# Point mutations in a minibinder against a RelE/ParE family toxin

The starting design is a 91-residue helical minibinder against a type II toxin-antitoxin system RelE/ParE family toxin from a Planctomycetaceae bacterium. All structures and binding effects described here come from computational prediction, and none was measured at the bench.

Target sequence: MPKPIRLRPEAVAEATEARKWYEERSEAAAIGFLESLKDAFSQIEQRSGSHPVYDDPLRVVVLKKYPYIVLYRELADETEIVAIAHGRRKPGYWSDRLNQ

Starting binder sequence: EELSLEELLDKIEEDEYDDEEIDEELKKAIKRYAKKKGRDPEEYFRYFRRYANLYEGYSPASIRAALIFLVRRVVRSGGRLPRLPEEEAEQ

Co-folded model of the target and the binder:
Amino acid sequence: MPKPIRLRPEAVAEATEARKWYEERSEAAAIGFLESLKDAFSQIEQRSGSHPVYDDPLRVVVLKKYPYIVLYRELADETEIVAIAHGRRKPGYWSDRLNQ
Amino acid sequence: EELSLEELLDKIEEDEYDDEEIDEELKKAIKRYAKKKGRDPEEYFRYFRRYANLYEGYSPASIRAALIFLVRRVVRSGGRLPRLPEEEAEQ
Repeated sequence: MPKPIRLRPEAVAEATEARKWYEERSEAAAIGFLESLKDAFSQIEQRSGSHPVYDDPLRVVVLKKYPYIVLYRELADETEIVAIAHGRRKPGYWSDRLNQ
Repeated sequence: EELSLEELLDKIEEDEYDDEEIDEELKKAIKRYAKKKGRDPEEYFRYFRRYANLYEGYSPASIRAALIFLVRRVVRSGGRLPRLPEEEAEQ
């Protein structure tokens, strides 16, 4: 059975911020963003070990239609979503999250 | 004046370029970076093209995001090109 996915509070905030940004453009864009994000979580849940390693232990999944990157890591009993980052953001801003 | 790859990546984060400008400036900066590291620029371009091909069917914006993310990783490693999933499968 696949491990449960858990989003860090910081990642939830990032997803919420992105959803609101798209919602200001159109409701369809916001819905599409959330669907793309759910698809990425499903991919992670089904095949968490097959996605590219970014920085051990972090792996990445890129959203198909939105320029966002989901960073995650495998833990003993769960898969933790560490960040949901816009592709233009400076790498490493999430490093403090790895120590918690 | 010509920006280093590192300087260009900082300016991209500052949102100074539109998407088409990013593609052209990044290509130029990668070429200069490869030469600075004593590597064939075509080796870098072929590597990044192979990486982008893993995302066939993704939107151009998503592919660009993936490429920028990888380029930042390459710069952080001092120019080392990480193994691609297809290269891992070939072992």

The binder's first helix and the acidic stretch after it lie along target Arg88, Arg89 and Lys90. The loop preceding its fourth helix meets target Val62 to Lys65. The fourth helix crosses a largely hydrophobic surface that includes target Tyr54, Val60, Ile69, Leu71 and Trp94.

Each mutant is made from the best design so far and compared with it. A mutation is carried forward only where stated.

## 1. Y58W

Binder Tyr58, in the loop before the fourth helix, rests against target Val62, Leu63 and Lys64. With tryptophan here, the design is predicted to bind much more weakly. No reliable binding pose emerges, which suggests that the site cannot accommodate the larger ring system.

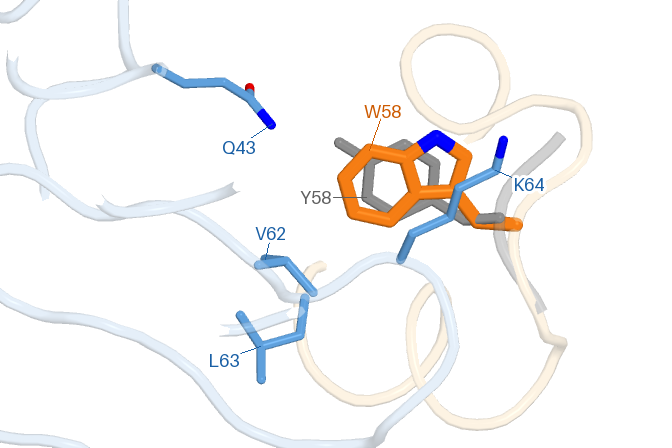
Y58W near target Val62, Leu63 and Lys64, with the old side chain in gray, the new one in orange and target residues in blue. Only one of the repeated predictions is pictured each time, with dashes for its possible hydrogen bonds; the description keeps to bonds found in a majority of the models.

## 2. R83K

Arg83 lies in the binder's C-terminal loop and has no consistent contact with the target. Predicted binding is essentially unchanged with lysine. The new residue also makes no lasting contact, so this exchange of positive side chains probably matters little to the interface.

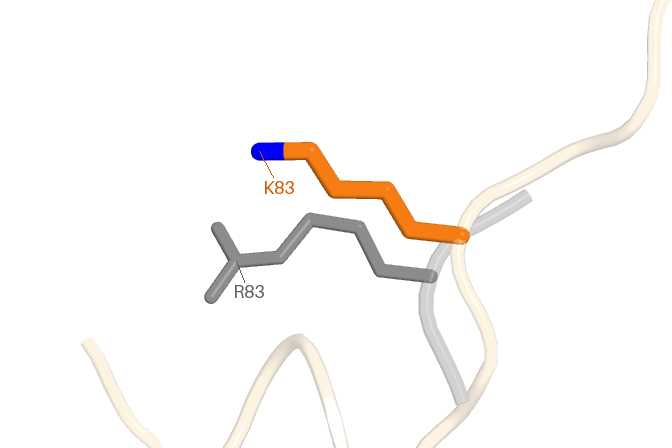
R83K, with no target residue close enough to be drawn.

## 3. S59L

Binder loop residue Ser59 forms a backbone-to-backbone hydrogen bond with target Lys64 and touches target Lys65. The leucine mutant is predicted to bind far more weakly, and its placement on the target is uncertain. Leucine has the same backbone groups, but its branched side chain may crowd the loop or alter the shape needed for that bond.

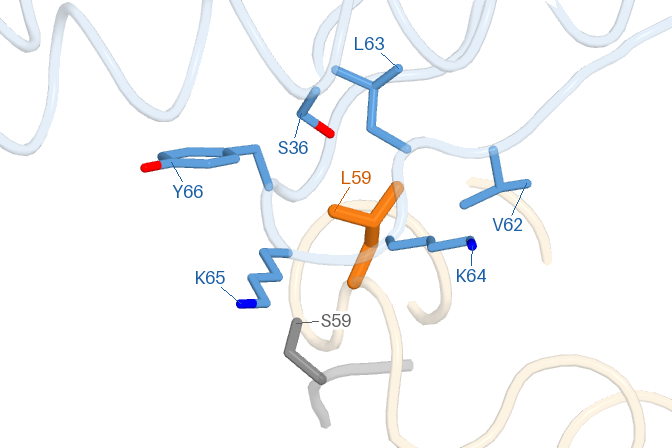
S59L laid onto the earlier design's pose, near target Leu63, Lys64, Lys65 and Tyr66.

## 4. R72W

Arg72, in the binder's fourth helix, hydrogen-bonds to the backbone of target Arg88 and lies against target Pro91. Tryptophan is predicted to bind much more tightly, and this mutant becomes the best design so far.

Trp72 gives up the hydrogen bond but keeps the Pro91 contact, while binder Asp10 gains packing against target Lys90. Aromatic rings often pair well with proline, which may explain the gain. Removing a positive charge beside the target's basic loop could also help.

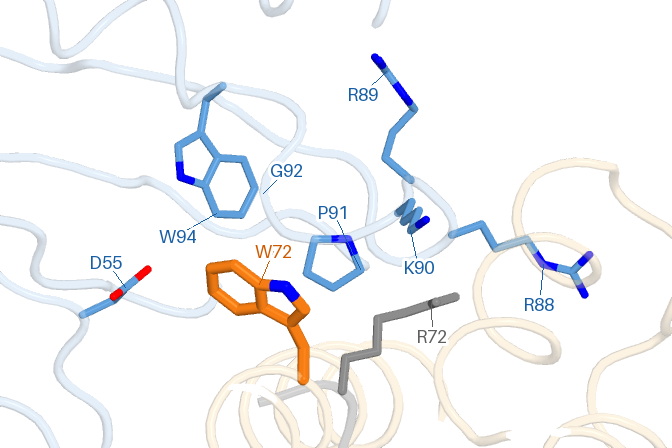
R72W beside the target segment from Arg88 to Gly92 and Trp94.

## 5. I12N

Ile12, in the binder's first helix, leans on target Arg88. Asparagine brings a large drop in predicted affinity. Asn12 only grazes Arg88, the binder shifts, and salt bridges from binder Asp10 to target Lys90 and binder Glu13 to target Arg89 disappear. Nonpolar contact with the arginine probably holds this helix in position for those charge pairs.

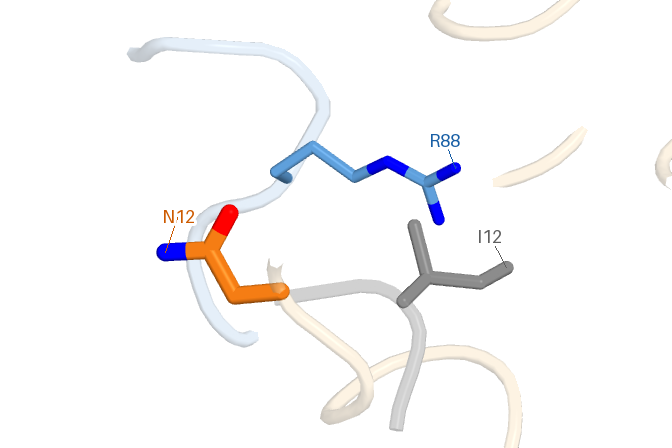
I12N near target Arg88, with the old binder laid onto the new pose.

## 6. A65M

In the best design so far, Ala65 of the fourth helix touches target Ile69. The methionine mutant is predicted to bind more weakly. Met65 reaches target Pro67, Tyr68, Ile69 and Gly87, and binder Trp72 gains contact with target Tyr54, but binder Ala66 loses target Val62. The extra bulk appears to disturb how the helix sits, outweighing the added contacts.

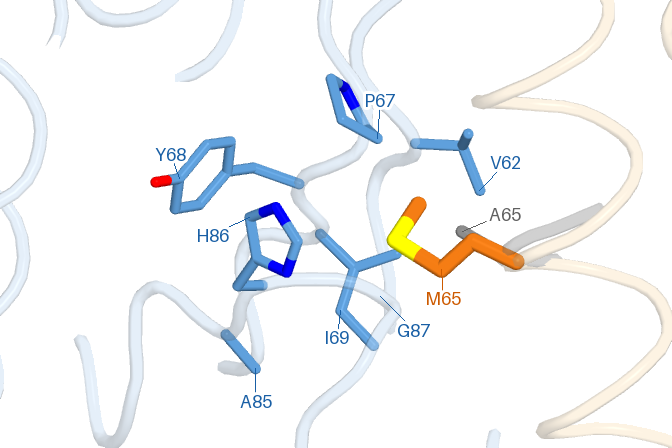
A65M among target Pro67, Tyr68, Ile69 and Gly87.

## 7. Y58E

Glutamate now replaces binder Tyr58, the loop residue that covers target Val62, Leu63 and Lys64. Much weaker binding is predicted, and the model finds no dependable arrangement for the complex. Although target Lys64 offers an opposite charge, glutamate probably cannot replace the ring's nonpolar contact. Together with Y58W, this suggests that both size and chemistry matter here.

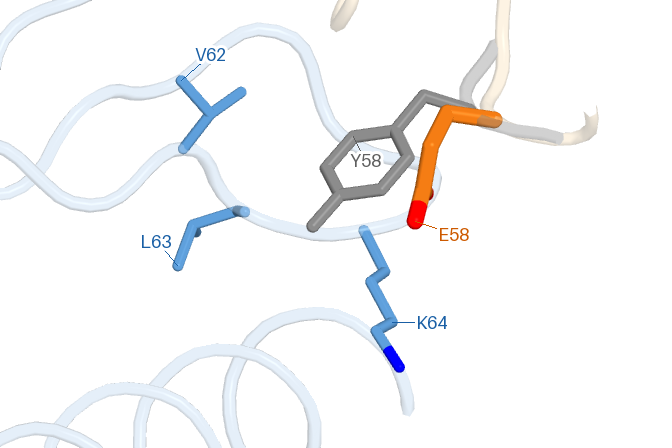
Y58E beside target Val62, Leu63 and Lys64.

## 8. D15Q

Asp15, just after the binder's first helix, forms a salt bridge with target Arg88. The glutamine mutant is predicted to bind about as tightly. Gln15 makes only marginal contact with the arginine, so the bridge seems dispensable, perhaps because binder Asp19 can also pair with that residue.

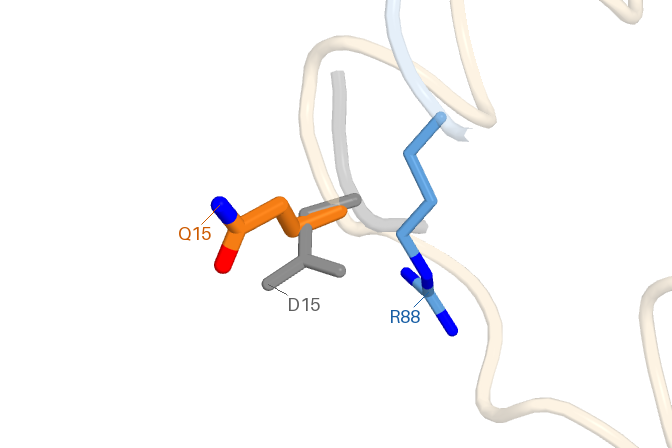
D15Q next to target Arg88.

## 9. A61R

Ala61, near the start of the binder's fourth helix, contacts target Pro67. Arginine leaves predicted affinity about where it was. It touches the same proline and gains no other partner, so its long side chain likely extends toward solvent.

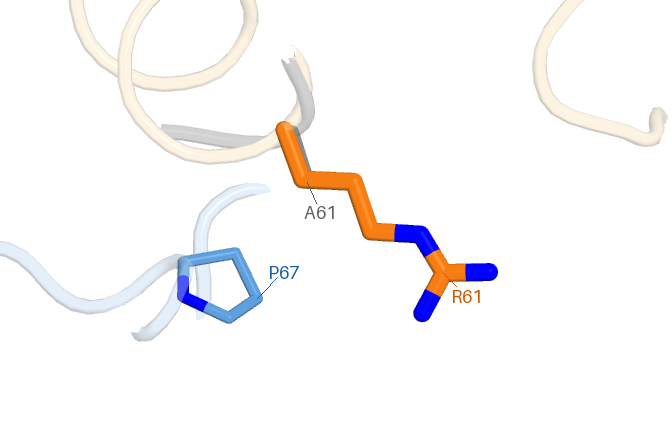
A61R next to target Pro67.

## 10. F69V

Phe69, in the binder's fourth helix, nestles against target Ile69, Leu71, Pro91 and Trp94. With valine, the design is predicted to bind more weakly. Val69 touches only target Tyr54 and Ile69. Binder Trp72 picks up Tyr54, but binder Ala65 loses target Ile69 and binder Arg73 loses its hydrogen bond to the Tyr54 backbone. Valine is probably too short to fill this hydrophobic site, and it is also less suited to a helix.

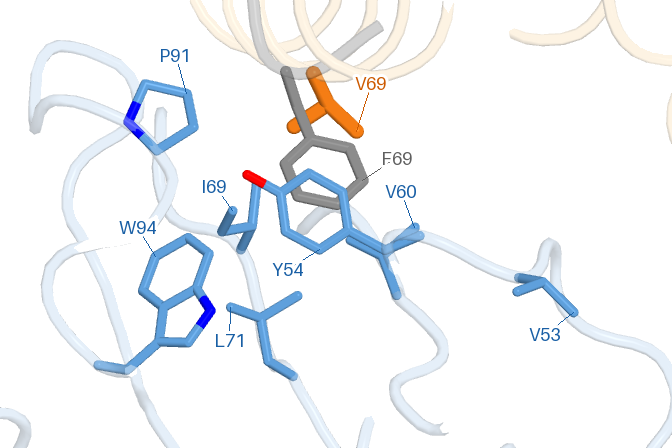
F69V among target Tyr54, Ile69, Leu71, Pro91 and Trp94.

## 11. P85L

Pro85, in the binder's C-terminal loop, touches target Pro52. No real change in binding is predicted for leucine. Leu85 has no persistent target contact, implying that the proline's contact contributes little.

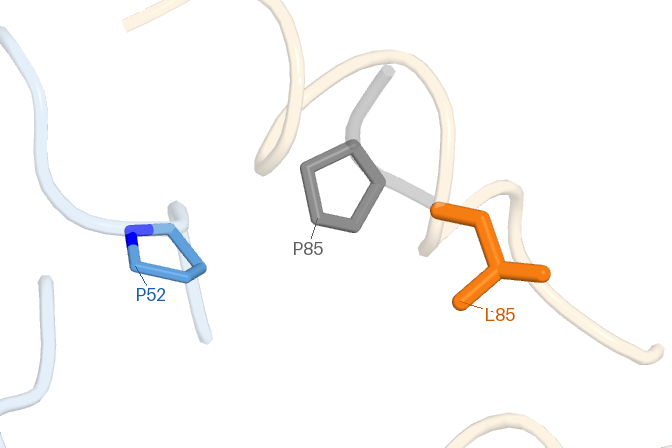
P85L near target Pro52.

## 12. D10H

Asp10, in the binder's first helix, lies against target Lys90 and forms a salt bridge with it. Histidine gives similar predicted binding. His10 keeps the packing without the bridge, and binder Glu13 loses its bridge to target Arg89, while binder Ala65 loses target Ile69. These charge pairs may be worth little because water competes for them.

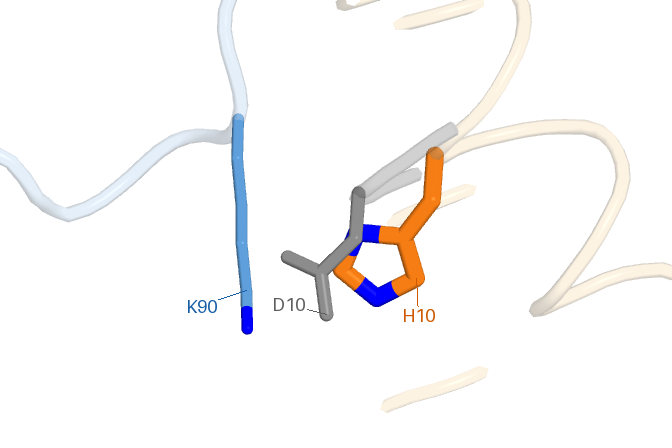
D10H beside target Lys90.

## 13. F69L

Leucine takes the place of binder Phe69, which contacts target Ile69, Leu71, Pro91 and Trp94. This mutant is predicted to bind about as well as the best design so far. Leu69 exchanges target Leu71 for Tyr54 and, unlike valine, still reaches target Pro91 and Trp94. The site appears to need hydrophobic reach more than an aromatic ring.

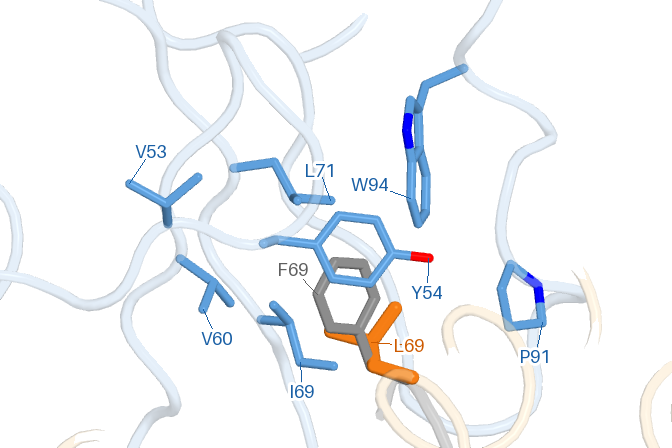
F69L among target Tyr54, Ile69, Pro91 and Trp94.

## 14. Y17W

Binder Tyr17, in the loop after the first helix, hydrogen-bonds through its backbone to target Arg88. Predicted affinity holds steady with tryptophan. Trp17 makes no regular target contact, and binder Asp10, Ala65 and Arg73 each lose an interaction, while binder Arg76 gains a salt bridge to target Asp56. The contacts do not clearly explain why these changes even out.

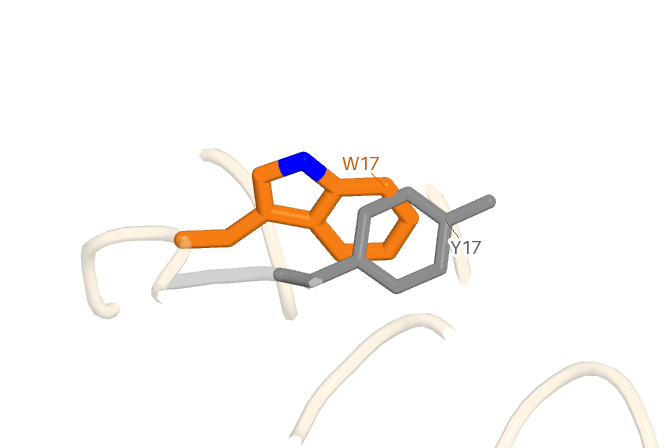
Y17W with the old binder laid onto the new pose and no target residue close enough to be drawn.

## 15. A65R

Binder Ala65, the small fourth-helix residue against target Ile69, is changed to arginine. The mutant is predicted to bind far more weakly and has no well-defined pose. As with methionine, space is the likely limit, and burying a positive charge near the target's basic loop may add to the cost.

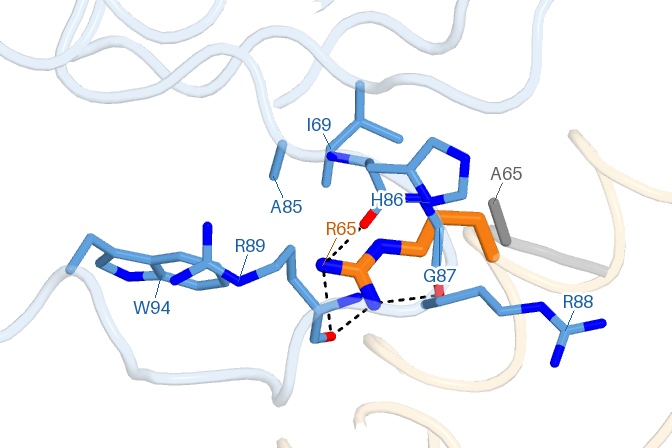
A65R near target Ile69, Gly87, Arg88 and Arg89.

## 16. R73F

Arg73, in the binder's fourth helix, lies against target Tyr54 and hydrogen-bonds to its backbone. The phenylalanine mutant is predicted to bind more tightly and becomes the best design so far.

Phe73 keeps the Tyr54 contact without the hydrogen bond. Binder Tyr51 gains a hydrogen bond to Tyr54, binder Leu9 meets target Lys90, and binder Arg80 replaces Arg76 as the partner of target Asp55. Binder Pro85 loses target Pro52. Packing between the two aromatic rings plausibly drives the gain, though the surrounding adjustments may contribute.

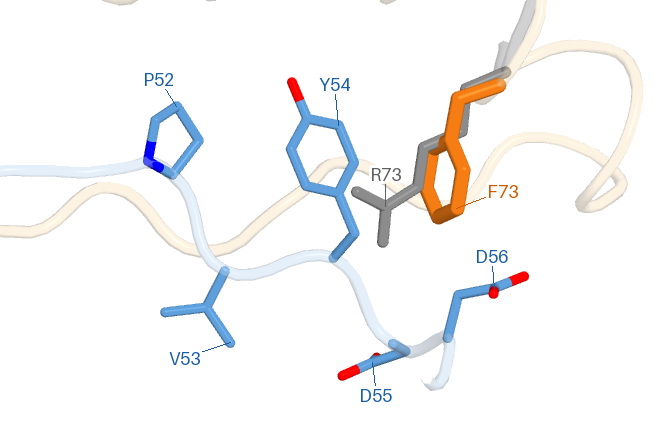
R73F beside target Val53, Tyr54 and Asp55.

## The final design

The best design overall carries R72W and R73F and is predicted to bind much more tightly than the starting design. In its confidently modelled interface, binder Trp72 contacts target Pro91, Gly92 and Trp94 and hydrogen-bonds to the Pro91 backbone, while binder Phe73 rests on target Tyr54.

Final binder sequence: EELSLEELLDKIEEDEYDDEEIDEELKKAIKRYAKKKGRDPEEYFRYFRRYANLYEGYSPASIRAALIFLVWFVVRSGGRLPRLPEEEAEQ

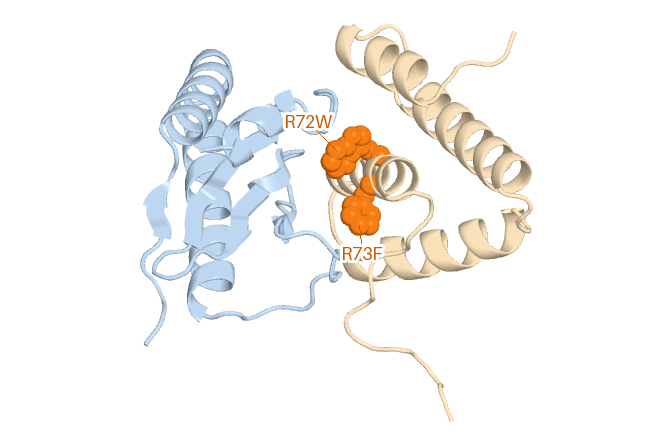
The final complex, with the target in pale blue, the binder in pale orange and the side chains that differ from the start as orange spheres.

## What this target wants from a binder

The predictions favor a hydrophobic face on the binder's fourth helix: tryptophan at 72 against target Pro91, phenylalanine at 73 against target Tyr54, and phenylalanine or leucine at 69 reaching target Trp94. Beside these, binder position 65 does best with a small alanine facing target Ile69.

They also favor keeping binder Tyr58 and Ser59 against target Val62 to Lys65, and the nonpolar binder Ile12 against target Arg88. The salt bridges from binder positions 10 and 15 appear individually optional, and positions 17, 61, 83 and 85 tolerate the substitutions tried.

The changes to avoid, according to the predictions, are long side chains at binder position 65, a short one at 69, a polar one at 12, tryptophan or glutamate at 58, and leucine at 59.